# Nanobody mutations against a DUF3243 domain-containing protein

The target is a DUF3243 domain-containing protein from Bacillales: MDQFKNQIENQMQDYDNEEKDQILENFNRFKQFLSHKVDKGEKMGMSEEQLAKGAEMVANYLMKHEEPRNREEHLLQQLWKVADKEQQHTLAHLLVRLVQQ

The starting nanobody, numbered sequentially along its chain, is: EVQLVESGGGLVQPGGSLRLSCAASGVTFSNYLAGWFRQAPGKGREFVATHISSDDDGRTNYADSVKGRFTISRDNAGNSVYLQMNSLRAEDTAVYYCLFSEIDEYGFVPDLEYWGQGTQVTVSS

Predicted structure:
Amino acid sequence: MDQFKNQIENQMQDYDNEEKDQILENFNRFKQFLSHKVDKGEKMGMSEEQLAKGAEMVANYLMKHEEPRNREEHLLQQLWKVADKEQQHTLAHLLVRLVQQ
Amino acid sequence: EVQLVESGGGLVQPGGSLRLSCAASGVTFSNYLAGWFRQAPGKGREFVATHISSDDDGRTNYADSVKGRFTISRDNAGNSVYLQMNSLRAEDTAVYYCLFSEIDEYGFVPDLEYWGQGTQVTVSS
């Protein structure tokens, strides 16, 4: 009985670790996508304001087309929906700065 | 096939002015990034100025070393971009390259950009 319980608990633990790994992989892919676009634009002489306007367009597109591909995009979409225009602009600048780290 | 041709380089004295031109062919531009970079001997390519075309307005950015002296502009047809260089200094001596890239649906630069062959600007007494 104890061996069987331990096997089940180990399976449950492995499932939790696999879910955590998938979440971390999705967040890293989201960051890599934004980082690539921001890095390219910076190298081509785009300012933070210009990059933030690009990030703003991405967020607006996600709102209109609505199928987030991961949890990070879903969170961003929900934050975007409650933000006013000034807050949306600030969020776009934060996203640019986040991926430049 | 996209082709970029720079012109307007030359020898000028300190304090002088030059106007660089870049004519683009083989493209239809609705949204684009255009810019100027320069490379002095023994140095890497350095950002000078950019212009981003949009339906509402054009946006520009300048390197700090050229702000107030250089002005980037375009013609209304969008096939040419210009760099007006005033109050030139010896440190502005470089080969100047124009750059064009179509902006993607999010306003970011894709991995494909086009560069001209360069035009020499020499500022010397």

All structures and binding effects here are computational predictions, not experimental measurements.

## The binder's three loops

Problem: What happens to binding when the starting design, the current lead, carries I52K and L99P?

Solution: Binding probably stays level, and the lead stands. The start has no reliable pose for comparison. In the variant, K52 in CDR2 grazes target Q50, and P99 in CDR3 rests against target M44.

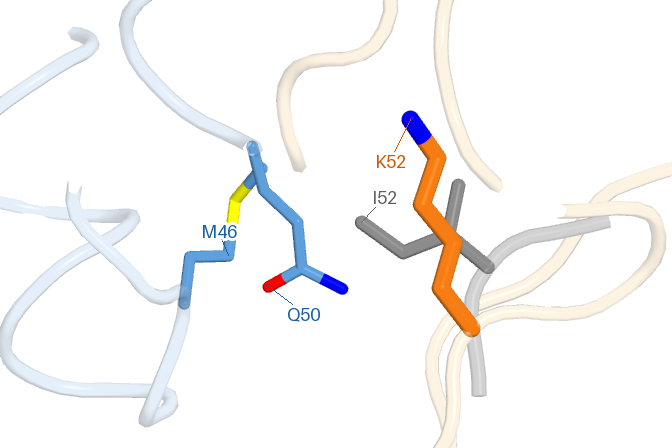
I52K near target M46 and Q50, with the old side chain gray, the new one orange and target residues blue. Throughout, dashed lines are the polar contacts of just the one model drawn; the text counts only contacts that most of the models share.

Problem: Does binding survive I52A and F108L intact?

Solution: No, it is predicted to weaken. Both mutations shrink hydrophobic side chains, in CDR2 and CDR3 respectively, but no dependable pose shows what is lost.

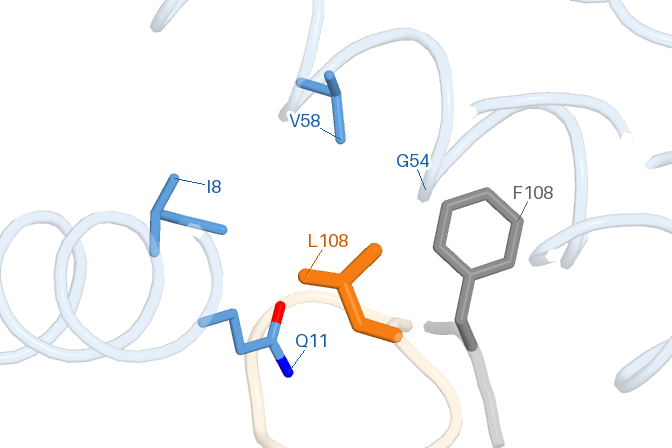
F108L with target I8, Q11, G54 and V58, the old binder overlaid on the new pose.

Problem: Does the design with L33Y and F108D bind better than the current lead?

Solution: No, it is a poorer binder in the prediction. CDR1 gains a ring while CDR3 trades one for a charge. That charge could be costly to bury, though the pose remains uncertain.

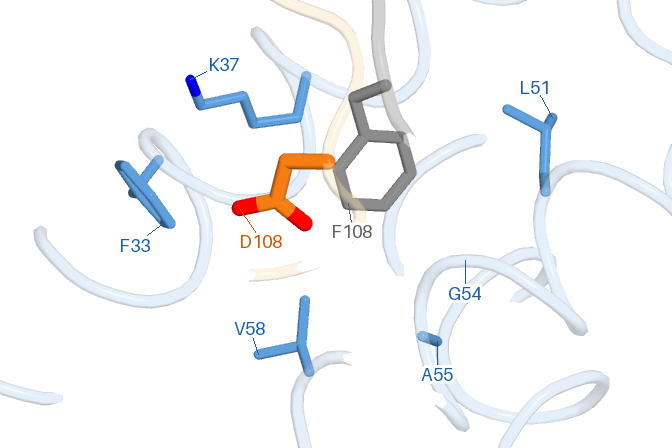
F108D with target F33, K37, L51 and V58.

Problem: With F108V and E113R, would the complex be more or less stable?

Solution: Less stable, as modelled. CDR3 loses an aromatic ring and has a charge reversed, but without a trustworthy pose neither can be singled out.

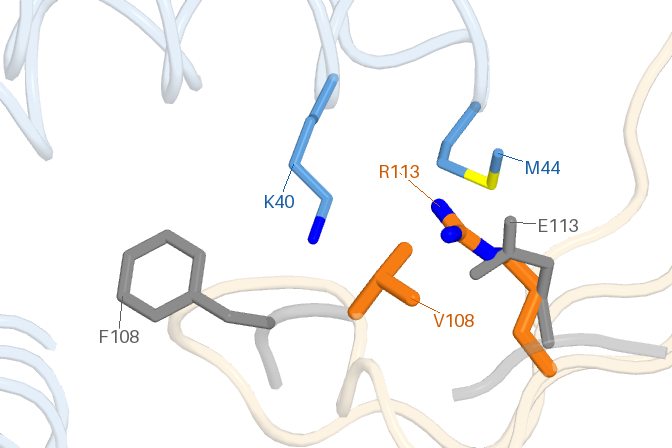
F108V and E113R with target K40 and M44, the old binder overlaid on the new pose.

Problem: Is the design with F108Q and V109A predicted to improve on the current lead?

Solution: No, it is a step backward, again with no settled pose. Every design replacing binder F108 so far fares worse, suggesting that the ring matters, although each carries a second mutation.

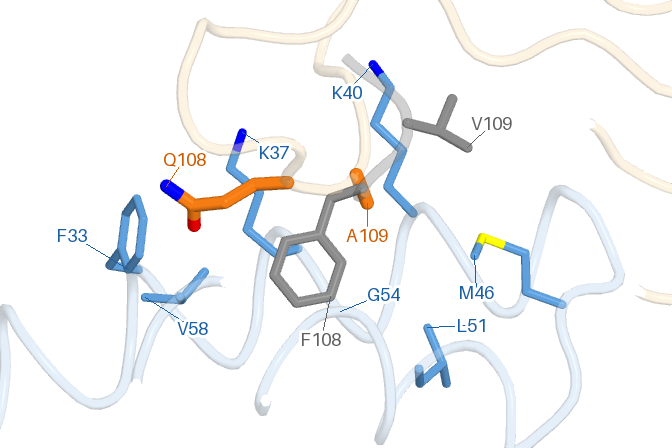
F108Q and V109A with target F33, K37, K40 and L51.

Problem: In which direction does binding move with L99I and D111Q, both in CDR3?

Solution: No real change is predicted, so neither is kept. I99 lies against target M44 and Q111 hydrogen-bonds to target H36, without apparent benefit over the start.

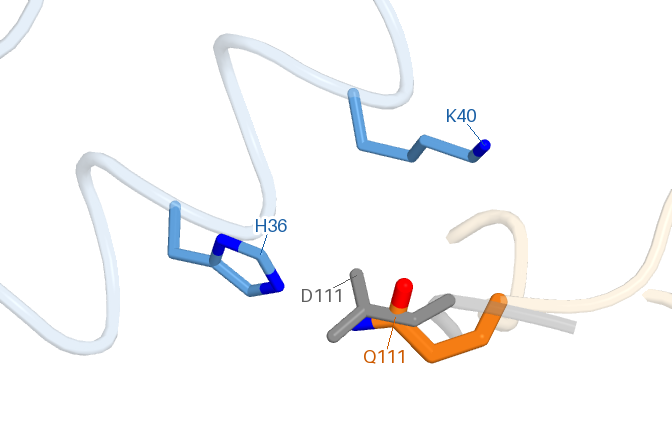
D111Q with target H36 and K40.

Problem: What happens to binding with L99Y and D111R?

Solution: It probably deteriorates, and no pose is convincing. Tyrosine may be too bulky where proline and isoleucine seem tolerated, or arginine may be repelled by nearby target lysines.

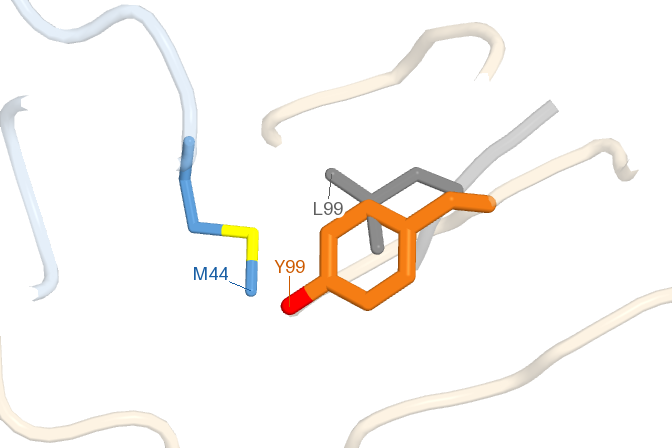
L99Y with target M44.

## CDR3 along the target's helices

Problem: Does binding survive I103L and Y106F intact?

Solution: Yes, it is predicted to improve, and this design becomes the current lead. Where the start has no clear placement, F106 now sits against target M57, V58 and Y61, a largely hydrophobic helical patch suited to a nonpolar ring. L103 makes no lasting target contact, but the mutations are not tested separately.

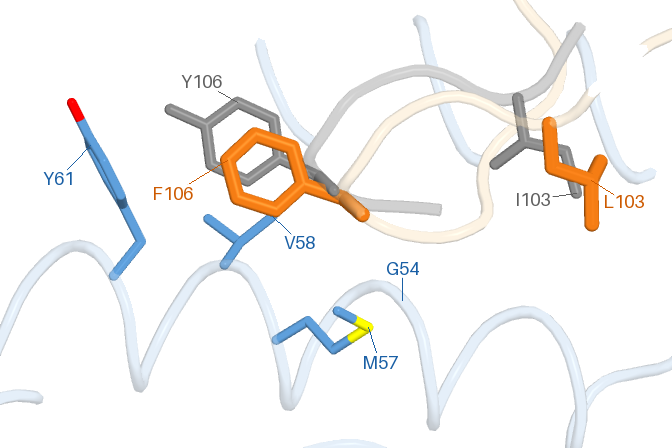
Y106F and I103L with target G54, M57, V58 and Y61.

Problem: Does adding P110S and E113D make a better binder?

Solution: Yes, by prediction, and both carry forward. P110 only brushes target K40, whereas S110 hydrogen-bonds to it through the backbone, perhaps because the loop is freed of proline's constraint. The shorter D113 preserves the salt bridge to K40. Elsewhere, binder T50 switches its hydrogen bond from the backbone of target G45 to that of M44, and framework F47 and N61 settle against M44 and G45.

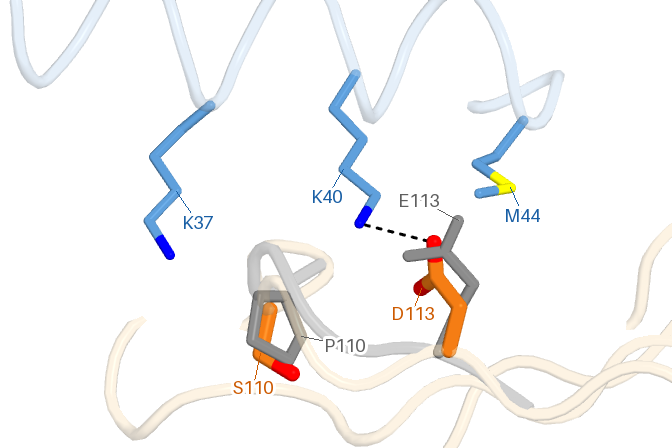
E113D and P110S with target K37, K40 and M44, the old binder overlaid on the new pose.

Problem: With F106L and F108S, would the complex be more or less stable?

Solution: Far less stable in the model, so the lead stands. There, F106 contacts target I23, F33, M57, V58 and Y61, while F108 contacts L34, K37, L51 and G54. Without these rings no credible pose remains, suggesting that together they anchor CDR3.

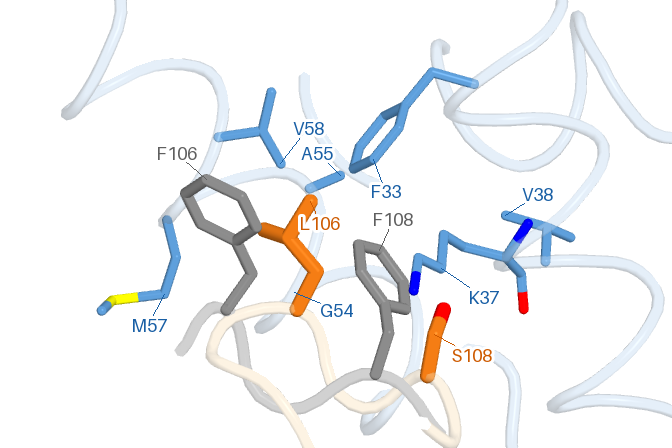
F106L and F108S with target F33, K37, M57 and V58, the variant overlaid on the earlier pose.

Problem: Is the design with L33Y and E105N an expected improvement?

Solution: No, it is a step backward. Y33 keeps leucine's packing on target M44 and adds a hydrogen bond to its backbone, but binder T50 loses its own. Neutral N105 gives up the salt bridge to target K20, instead touching Q11 and hydrogen-bonding to the N10 backbone. The lost charge pair may matter, though L33Y also appears in an earlier setback.

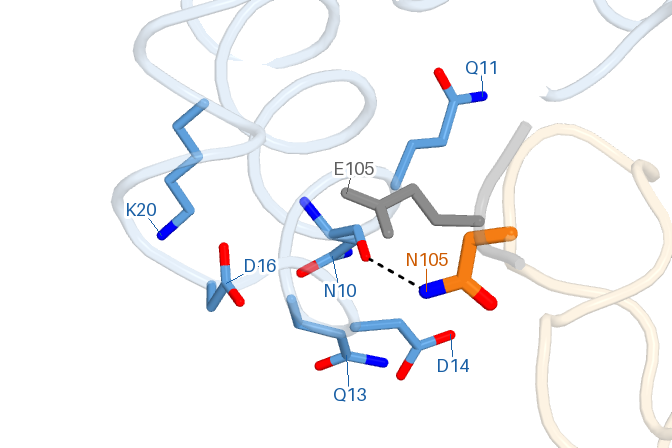
E105N with target N10, Q11, D16 and K20.

Problem: In which direction does binding move with F108M and S110T?

Solution: Sharply downward, the prediction says, and both are dropped. M108 still reaches target K37 and G54 but loses L34 and L51, while T110 retains the backbone bond to target K40. The binder's E105 also loses its salt bridge. Flexible methionine probably fills the site less well than a flat ring, though threonine could contribute.

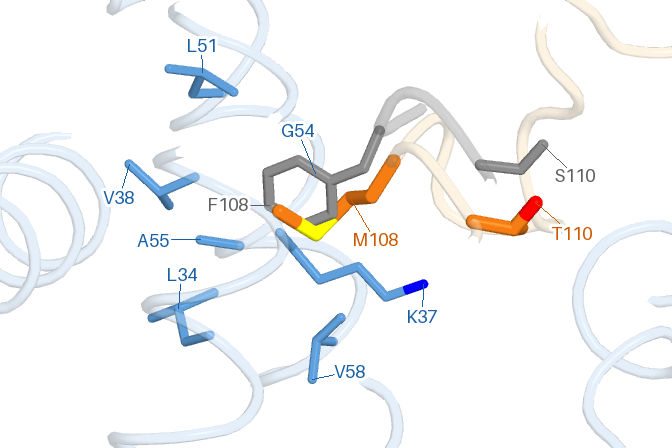
F108M and S110T with target L34, K37, L51 and G54.

## CDR1, CDR2 and the edges of CDR3

Problem: What happens to binding with T50I and F106Y?

Solution: It probably stays level, leaving the lead unchanged. I50 cannot make threonine's side-chain hydrogen bond and moves from the target M44 backbone to pack against G45 and M46. Y106 keeps the ring's contacts except target I23, while binder D56 gains a salt bridge to target K53. Gains and losses may cancel, and tyrosine seems tolerable here.

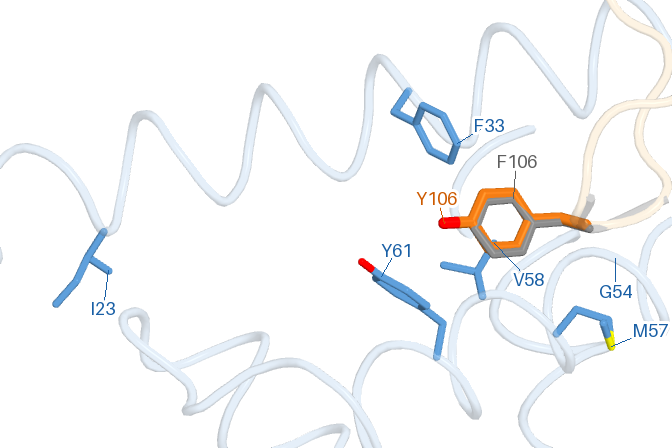
F106Y with target I23, F33, M57, V58 and Y61.

Problem: Does binding survive Y32S and S53T intact?

Solution: Yes, it improves in the prediction, giving a new lead. Neither position, in CDR1 or CDR2, steadily touches the target before or after. The effect may be indirect: binder V27, E102 and D104 gain contacts with target I8, M12 and E19 respectively, although binder L33 leaves M44.

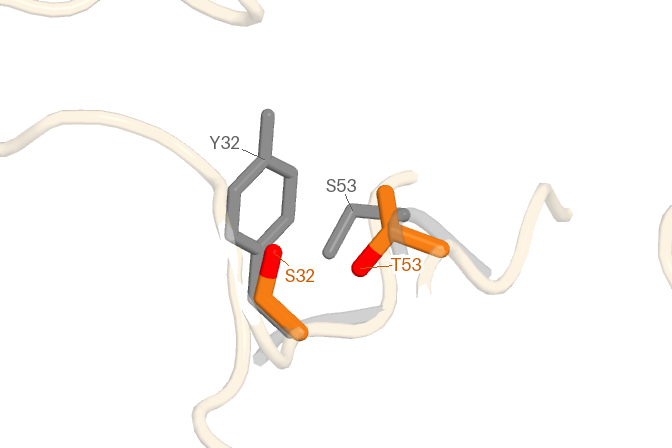
Y32S and S53T, the old binder overlaid on the new pose, with no target residue close enough to draw.

Problem: Does adding D56T and E105D make a better binder?

Solution: Yes, it is predicted to, and both are kept. Position 56 has no steady target contact either way. D105 stops packing against target K20 but keeps that salt bridge and the backbone hydrogen bond to target D16, whose like charge remains close. These contacts do not explain the gain.

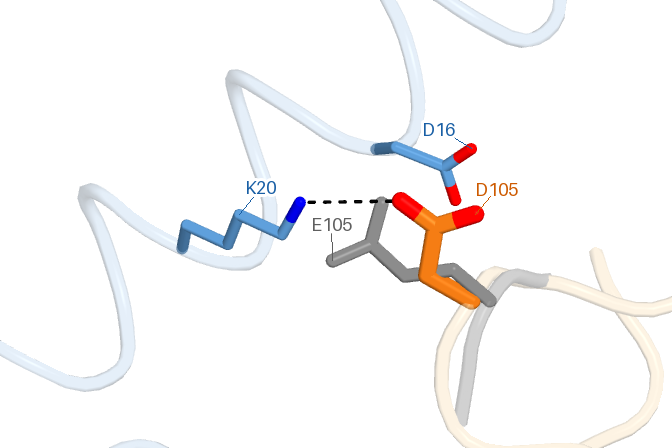
E105D with target D16 and K20.

Problem: With G107N and D113S, would the complex be more or less stable?

Solution: Much less stable, as computed, so neither is kept. G107 only skims target M46, whereas N107 presses against M57. S113 forfeits the salt bridge to target K40 and merely grazes K40 and M44. The pose shifts, undoing binder F47, T50 and N61 contacts gained with P110S and E113D. Lost charge, lost glycine flexibility or both could be responsible.

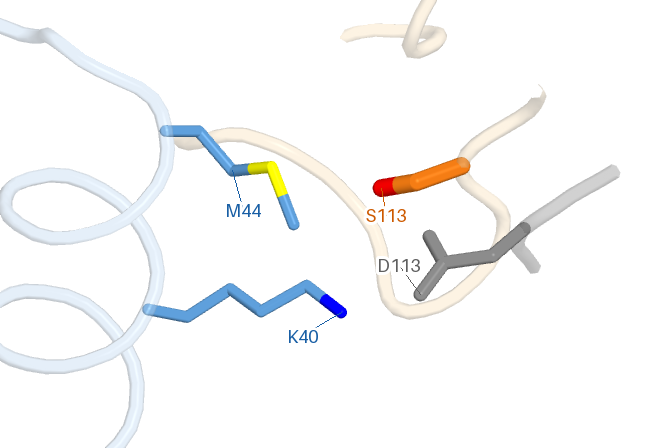
D113S with target K40 and M44.

## The whole interface

The best design carries Y32S, S53T, D56T, I103L, E105D, Y106F, P110S and E113D. It has a well-defined modelled interface and is predicted to bind far better than the start.

Its sequence is: EVQLVESGGGLVQPGGSLRLSCAASGVTFSNSLAGWFRQAPGKGREFVATHITSDTDGRTNYADSVKGRFTISRDNAGNSVYLQMNSLRAEDTAVYYCLFSELDDFGFVSDLDYWGQGTQVTVSS

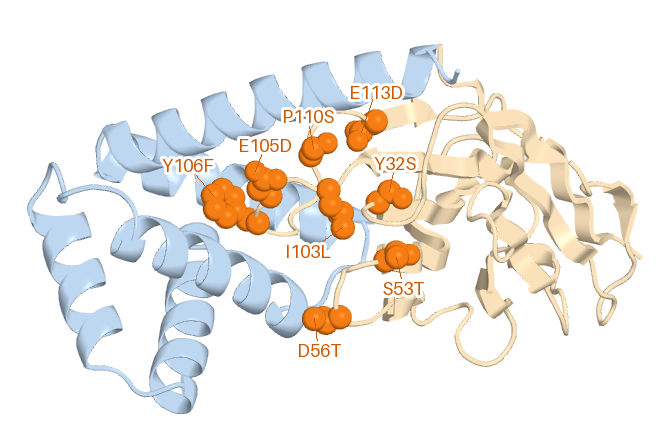
The final complex, with the target pale blue, the binder pale orange and mutated side chains as orange spheres.

The predictions favor aromatic rings at binder 106 and 108: phenylalanine, or possibly tyrosine, against target M57, V58 and Y61, and phenylalanine against F33, L34 and L51. They favor acids facing the target's lysines, with binder D104 at K37, D105 at K20, and D111 and D113 at K40, supported by backbone hydrogen bonds from V109 and S110. Target M44 is surrounded by the binder's hydrophobic L33, F37, F47, L99 and V109, while T50 hydrogen-bonds to its backbone.

The predictions argue against replacing the rings with nonaromatic residues, removing the charge at 105 or 113, placing arginine at 111 or 113, and tyrosine at 33. Because all mutations come in pairs, these preferences are inferences, firmest for F108.